# Designing a minibinder for methylmalonyl-CoA mutase

Target, methylmalonyl-CoA mutase (possibly a single domain): MSEDSTRNVRCLVAKVGLDGHDRGAHVITRAFRDAGFEVIYSGLHKAPDEIVQAAVQEDVDVLGISILSGAHNTLVPKIIEGLAEYDAAEDTLVIVGGIIPDEDRADLEAAGVDAIFGPGTPMADTISFIESNAPHRD

Starting binder: SLLSEEEWEVMEELYERYTSLFFRLFSAVDKPEKYSYGEHVSVARELLRVFSPEELRIFVKFMRRIFGDDADEFLRILEEERRRQ

Predicted structure:
Amino acid sequence: MSEDSTRNVRCLVAKVGLDGHDRGAHVITRAFRDAGFEVIYSGLHKAPDEIVQAAVQEDVDVLGISILSGAHNTLVPKIIEGLAEYDAAEDTLVIVGGIIPDEDRADLEAAGVDAIFGPGTPMADTISFIESNAPHRD
Amino acid sequence: SLLSEEEWEVMEELYERYTSLFFRLFSAVDKPEKYSYGEHVSVARELLRVFSPEELRIFVKFMRRIFGDDADEFLRILEEERRRQ
């Protein structure tokens, strides 16, 4: 059932590295919950391996990564490679939020990122993408 | 090794105080082929100029924790520049 599938979509909203501000992550978390997703928030001060562990342990369908500009080409692939080590990469929709230069997008997509959303992307577009692309739990 | 909550707070304070420097640092580590050796040295020298020895110790720990082996080349340059002091 589509409504039951939507309520069963489990998302990890993750912040990686230095960022003492999680206001945006809480806004995203709330919006995702209002859309019917089950949402886990990583908290601040997480290294890539901690994000991977949380995603695997909670068996998430979606991993939303909020990351500092300038570190994405290193840290995002580390997270995706970590998911692959647990055979979770193919079963996890990976979304990156942040300011990502256009020239870096192709490499991130080749590494396994399913969507990149810049500042100003309406939350509804992100939610619609998840609804259309998240793995279904049968 | 893991950073304590106090060590994380030190790193956040340094990041807030020196945001431009951290952006240059992360970019240099993230895309080392786009940055000359001289640019890496320049970042390393600025870190040595503005960080106390204790802040530098925490910074090295942070870089290892977050970037792992990808921090190796920059940290080698930083140590070489520190020894030239």

Every structure here, and every rise, fall or lack of change in binding, is computed rather than measured.

## W8Y, E12Q and F67Y

Q: Should the binder replacements W8Y, E12Q and F67Y be avoided?

A: Yes, predicted binding drops. In the binder's first helix, Y8 loses the tryptophan's contact with target L18 and H45, and Q12 keeps a hydrogen bond to the target's G20 backbone but releases H45. In the fourth helix, Y67 loses target A71 and L75, perhaps because its hydroxyl suits that nonpolar patch poorly. The starting design remains the current lead.

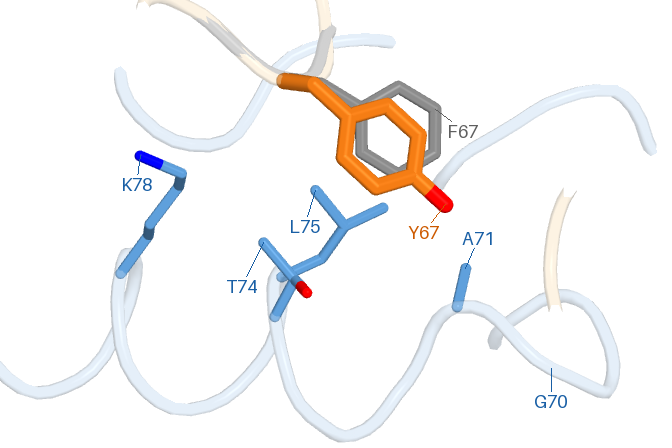
F67Y near target A71, T74, L75 and K78, with the old side chain gray, the new one orange and the target's residues blue. Throughout, dashed lines are the polar contacts of just the one model drawn; only those that persist from model to model count as bonds in the text.

## E12D and T19R

Q: May I ask whether E12D with T19R is bad news for binding?

A: No, the prediction is good news. The shorter D12 gives up the hydrogen bond to the target's G20 backbone but still touches and hydrogen-bonds to target H45. Binder position 19 makes no lasting contact as either residue, so the contacts leave the gain unexplained. Both replacements enter the current lead.

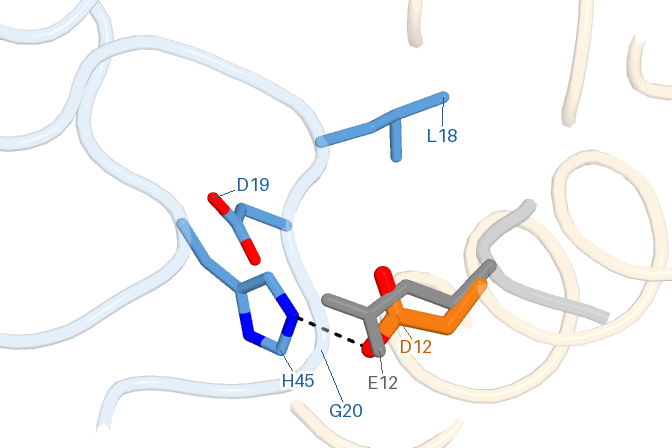
E12D beside target L18, D19, G20 and H45.

## E5D and F67M

Q: Would E5D with F67M be a gain or a loss for binding?

A: A predicted loss. D5 gives up only a faint touch on target H45. M67 retains the phenylalanine's contacts with target A71, T74 and L75 and its backbone hydrogen bond to K78. So little changes that the cause is unclear, though a rigid ring may fill this site better than a flexible chain. Neither is kept.

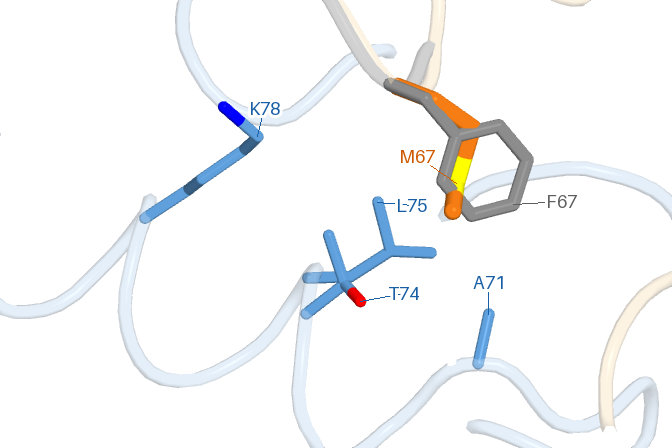
F67M among target A71, T74, L75 and K78.

## Y15T, S27Q, D30Y and D70Y

Q: Should Y15T, S27Q, D30Y and D70Y be avoided?

A: As a set, yes: predicted binding falls sharply, and no reliable bound arrangement emerges. In the current lead, Y15 rests against target L18, S27 grazes target G70, D30 hydrogen-bonds to target N73 and T74, and D70 forms a salt bridge with target K78. Exchanging both small acids for bulky rings plausibly disrupts those polar links. The variant is dropped.

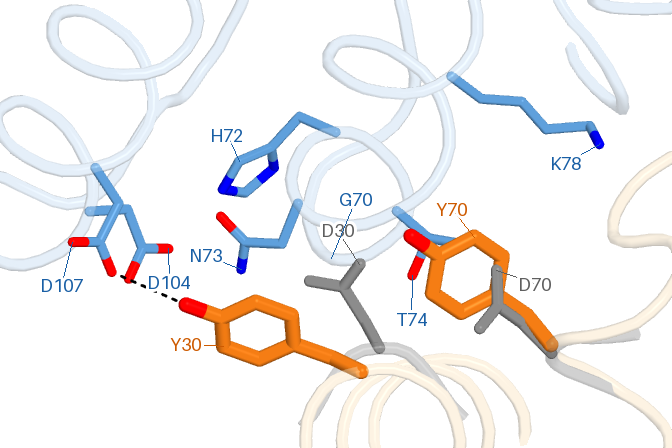
D30Y and D70Y near target N73, T74 and K78.

## F22T, D30A and R65I

Q: Are F22T, D30A and R65I bad news for binding?

A: Yes, very bad news in the prediction, which cannot place this variant with confidence. F22 had touched target L18, and R65 had formed salt bridges with target D49 and E50, which isoleucine cannot do. Alanine likewise lacks the carboxylate with which D30 engages target N73 and T74. Any of these could matter, and the current lead stands.

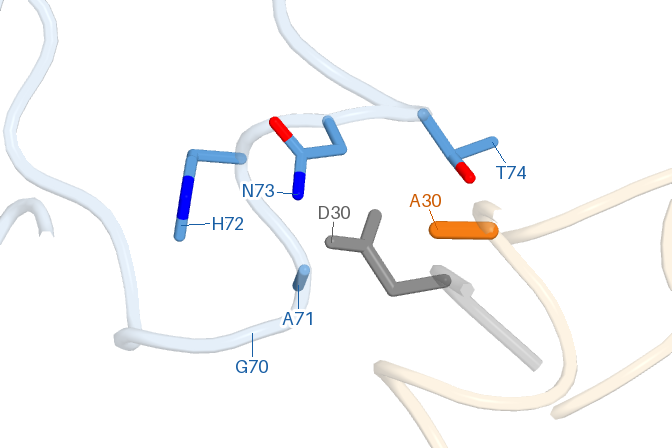
D30A beside target G70, A71, N73 and T74.

## L2R, L25A and I66M

Q: Would L2R, L25A and I66M bring a gain or a loss?

A: A predicted gain. Near the binder's N-terminus, R2 adds a salt bridge to target E50 where leucine made no stable contact. M66 keeps the isoleucine's contacts with target A47 and L75 and also reaches V16, G17 and P48, suggesting that a longer, unbranched chain fits this largely nonpolar site better. Binder position 25 stays off the interface. All three join the current lead and share the credit.

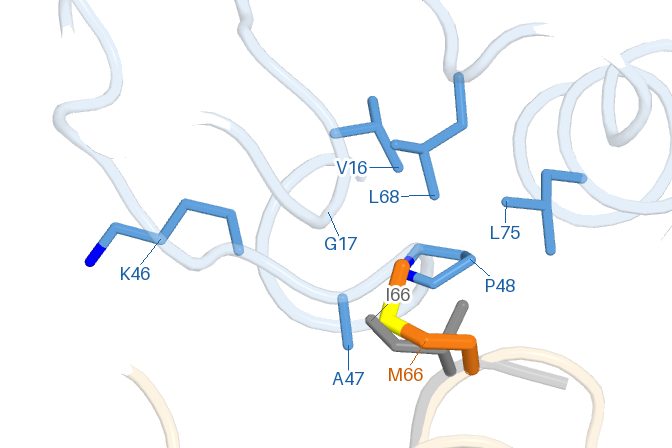
I66M among target V16, G17, A47, P48 and L75.

## F23V, S27K, K31R and F51L

Q: Should F23V, S27K, K31R and F51L be avoided?

A: No, together they boost predicted binding. K27 lies against target G70, which serine only brushed. R31, in a binder loop, retains the salt bridge to target D104 and adds contact with N73. V23 largely withdraws from target S69 and G70, while L51 remains outside the interface.

Elsewhere, binder F62 gains target L68, F22 leaves target L18, and D12 sits less snugly against target H45. The added contacts may outweigh those lost. This variant becomes the current lead.

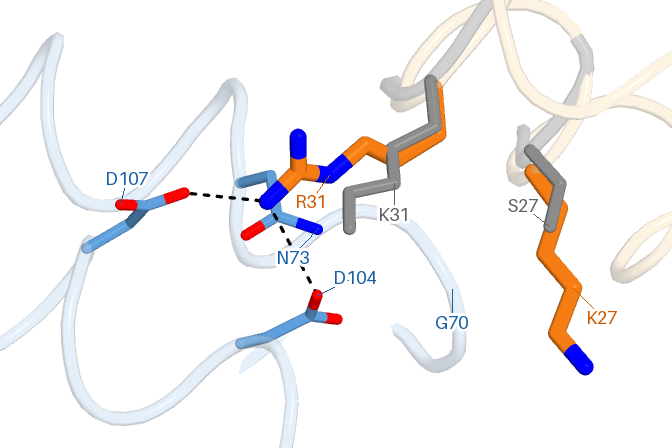
K31R and S27K near target G70, N73 and D104.

## Y15Q, R31E, M66I and D70F

Q: If I may ask, are Y15Q, R31E, M66I and D70F bad news for binding?

A: Yes, a large drop is predicted. Q15 still touches target L18, but E31 puts a negative charge beside target D104, probably turning attraction into repulsion. I66 retreats from target V16, G17 and P48. F70 cannot form the salt bridge to target K78, and binder F67 also loses its backbone hydrogen bond there. None is carried forward.

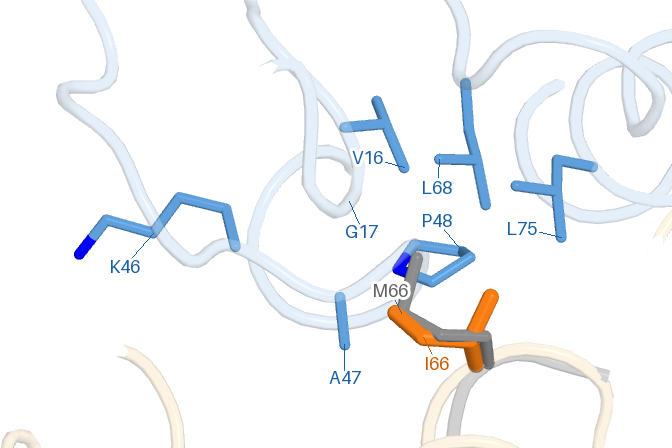
M66I among target V16, G17, A47, P48 and L75.

## F26M, F62I, F67L and D70N

Q: Would F26M, F62I, F67L and D70N be a gain or a loss?

A: A large predicted loss. M26 trades target L68 for L18 and A71, while I62 leaves L68 and scarcely reaches L18. L67 loses target A71 and the backbone bond to K78, and N70 offers K78 a hydrogen bond in place of a salt bridge.

The binder's first helix also rearranges its contacts: Y15 and E16 gain some, but W8 and M11 leave target L18 and E5 releases target H45. Removing three aromatic rings may unsettle the nonpolar face. The current lead stays.

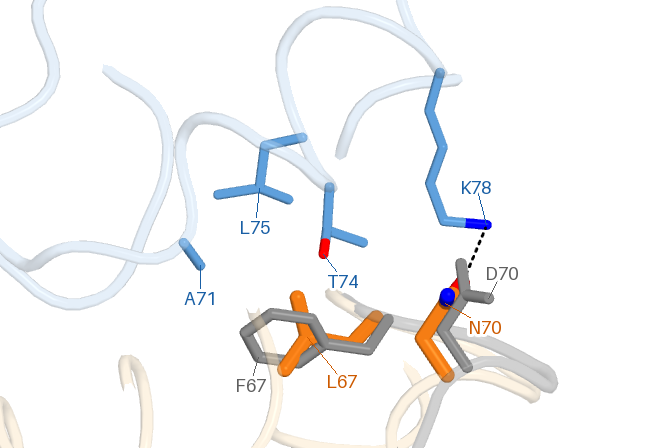
F67L and D70N beside target A71, T74, L75 and K78.

## E5D, W8M, K27F and R65Q

Q: Should E5D, W8M, K27F and R65Q be avoided?

A: In combination, yes: predicted binding is far weaker, with no trustworthy model of the complex. In the current lead, E5 hydrogen-bonds to target H45, W8 spans target L18 and H45, and K27 meets target G70. Glutamine lacks the charge that R65 presents to target D49 and E50. Losing that charge and the broad tryptophan ring may both contribute. The set is discarded.

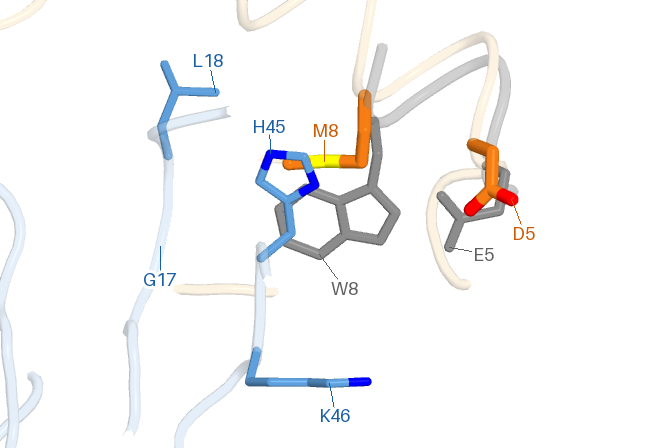
W8M and E5D near target L18 and H45.

## E5R and F26M

Q: Is E5R with F26M bad news for binding?

A: Yes, predicted binding weakens. R5 loses the hydrogen bond to target H45. M26 leaves target L68 and only skims S69 and G70. Binder F62 loses L68 too, suggesting that the two phenylalanines work together there. Binder D12 moves against target H45 but releases the target's D19 backbone. The current lead is unchanged.

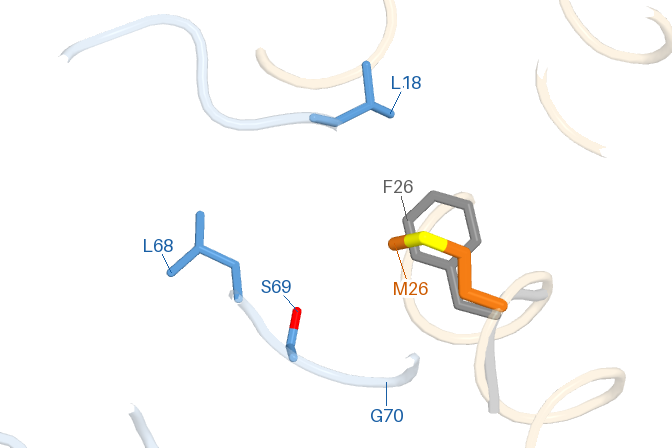
F26M near target L18, L68, S69 and G70.

## D12M, F26I, R31L and F67R

Q: Would D12M, F26I, R31L and F67R add up to a gain or a loss?

A: A steep predicted loss, with the binder's position left uncertain. Methionine cannot reproduce D12's hydrogen bonds to target D19 and H45, nor leucine R31's salt bridge to target D104. I26 removes the ring that met target L68, and R67 brings charge to the site by target A71 and L75. These likely mismatches are all left behind.

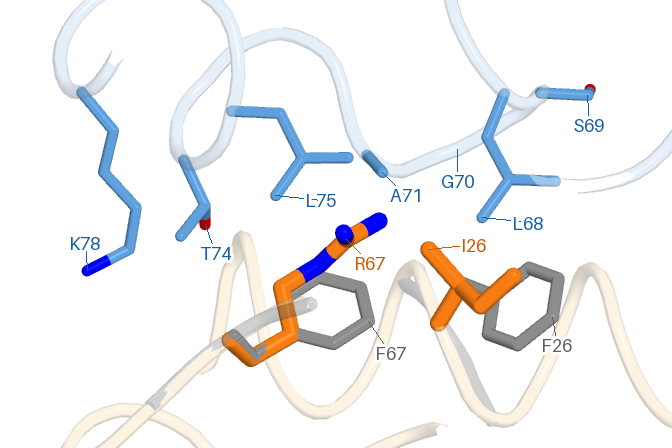
F67R and F26I near target L68, A71, T74 and L75, with the variant laid onto the earlier design's pose.

## R2N, F26Y, K27Y and R65V

Q: Should R2N, F26Y, K27Y and R65V be avoided?

A: Together, yes, as predicted binding drops heavily. N2 reduces the salt bridge with target E50 to a hydrogen bond. V65 loses the bridges to target D49 and E50, leaving that acidic patch without either arginine, a plausible cost. Y27 maintains contact with target G70, but Y26 and binder F62 both lose target L68, and E5 releases target H45. The current lead holds.

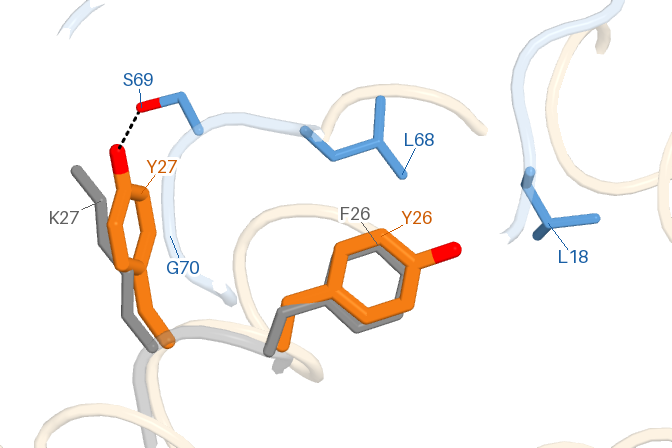
F26Y and K27Y near target L18, L68, S69 and G70.

## R2K, A28I and H40K

Q: May I ask whether R2K, A28I and H40K are bad news for binding?

A: Neither good nor bad: predicted binding is about the same. K2 only brushes target E50, and binder positions 28 and 40 make no lasting target contact before or after. The R2 salt bridge therefore seems dispensable while binder R65 serves the same patch. The replacements are not adopted.

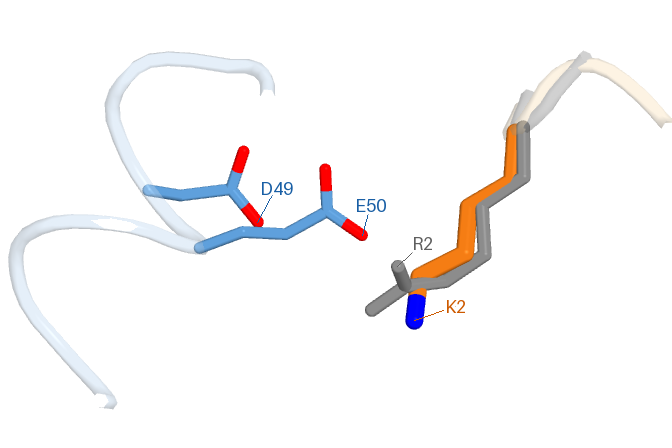
R2K beside target D49 and E50.

## Y15Q, F26S and R31Q

Q: Would Y15Q, F26S and R31Q be a gain or a loss?

A: A large predicted loss. Q15 keeps contact with target L18 and adds a hydrogen bond to its backbone. However, the small S26 loses target L68, as does binder F62, and neutral Q31 gives up the salt bridge to target D104. Binder E5 and D12 also lose hydrogen bonds to target H45 and D19, respectively. The new bond apparently cannot compensate, and the current lead stays.

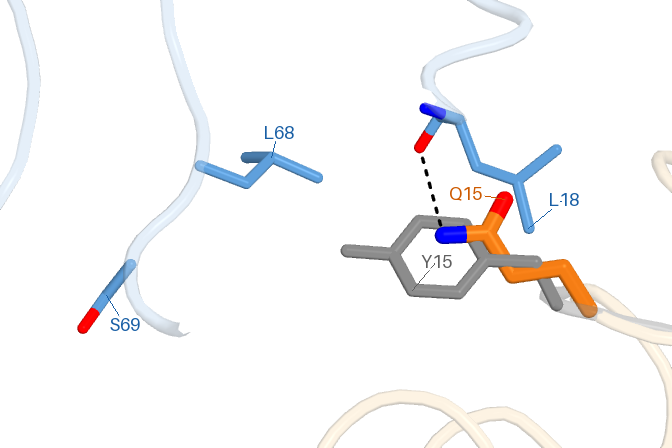
Y15Q near target L18, L68 and S69.

## M11L and K27S

Q: Should M11L and K27S be avoided?

A: Not necessarily; their predicted effect is roughly neutral. L11 meets target L18 as methionine did, while S27 only grazes target G70. Binder E5 loses its bond to target H45, but D12, F22 and V23 gain contact with target H45, L18 and S69, respectively, which may balance the losses. Neither replacement is kept.

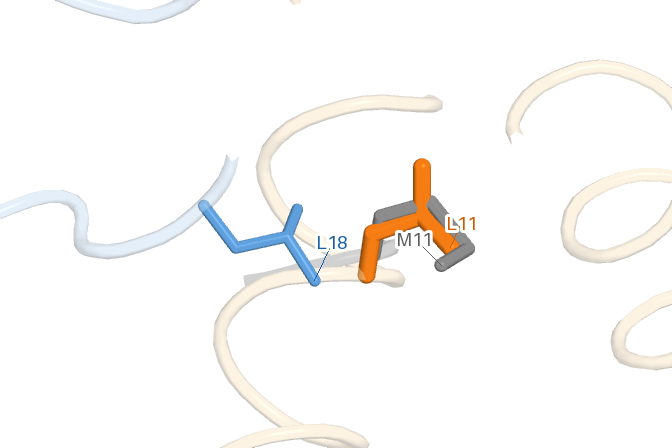
M11L beside target L18.

## The resulting design

The best design carries L2R, E12D, T19R, F23V, L25A, S27K, K31R, F51L and I66M. It is predicted to bind far better than the starting binder, through a confidently modelled interface.

Final binder: SRLSEEEWEVMDELYERYRSLFVRAFKAVDRPEKYSYGEHVSVARELLRVLSPEELRIFVKFMRRMFGDDADEFLRILEEERRRQ

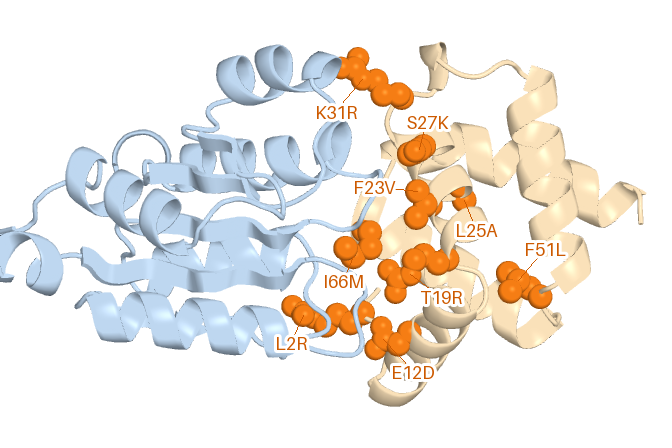
The whole final complex, with the target pale blue, the binder pale orange and side chains that differ from the start as orange spheres.

## What this target wants from a binder

Every variant combines replacements, so preferences at single positions are inferences. The predictions favor a nonpolar face. Binder W8, M11, Y15 and F62 surround target L18, F26 and F62 meet target L68, and F67 covers target A71, T74 and L75. Flexible M66 extends to target V16, G17 and P48.

They also favor matched polar partners. Binder D12 hydrogen-bonds to target D19 and H45, and D30 to target N73 and T74. Binder R65 pairs with target D49 and E50, R31 with target D104, K34 with target E103, and D70 with target K78.

Binder positions 2, 11 and 27 appear more forgiving. The predictions argue against replacing the aromatic residues at binder positions 8, 15, 26, 62 and 67, even with tyrosine at 26 or 67. They also disfavor removing the charges at binder positions 30, 31, 65 and 70, or placing an acid next to target D104.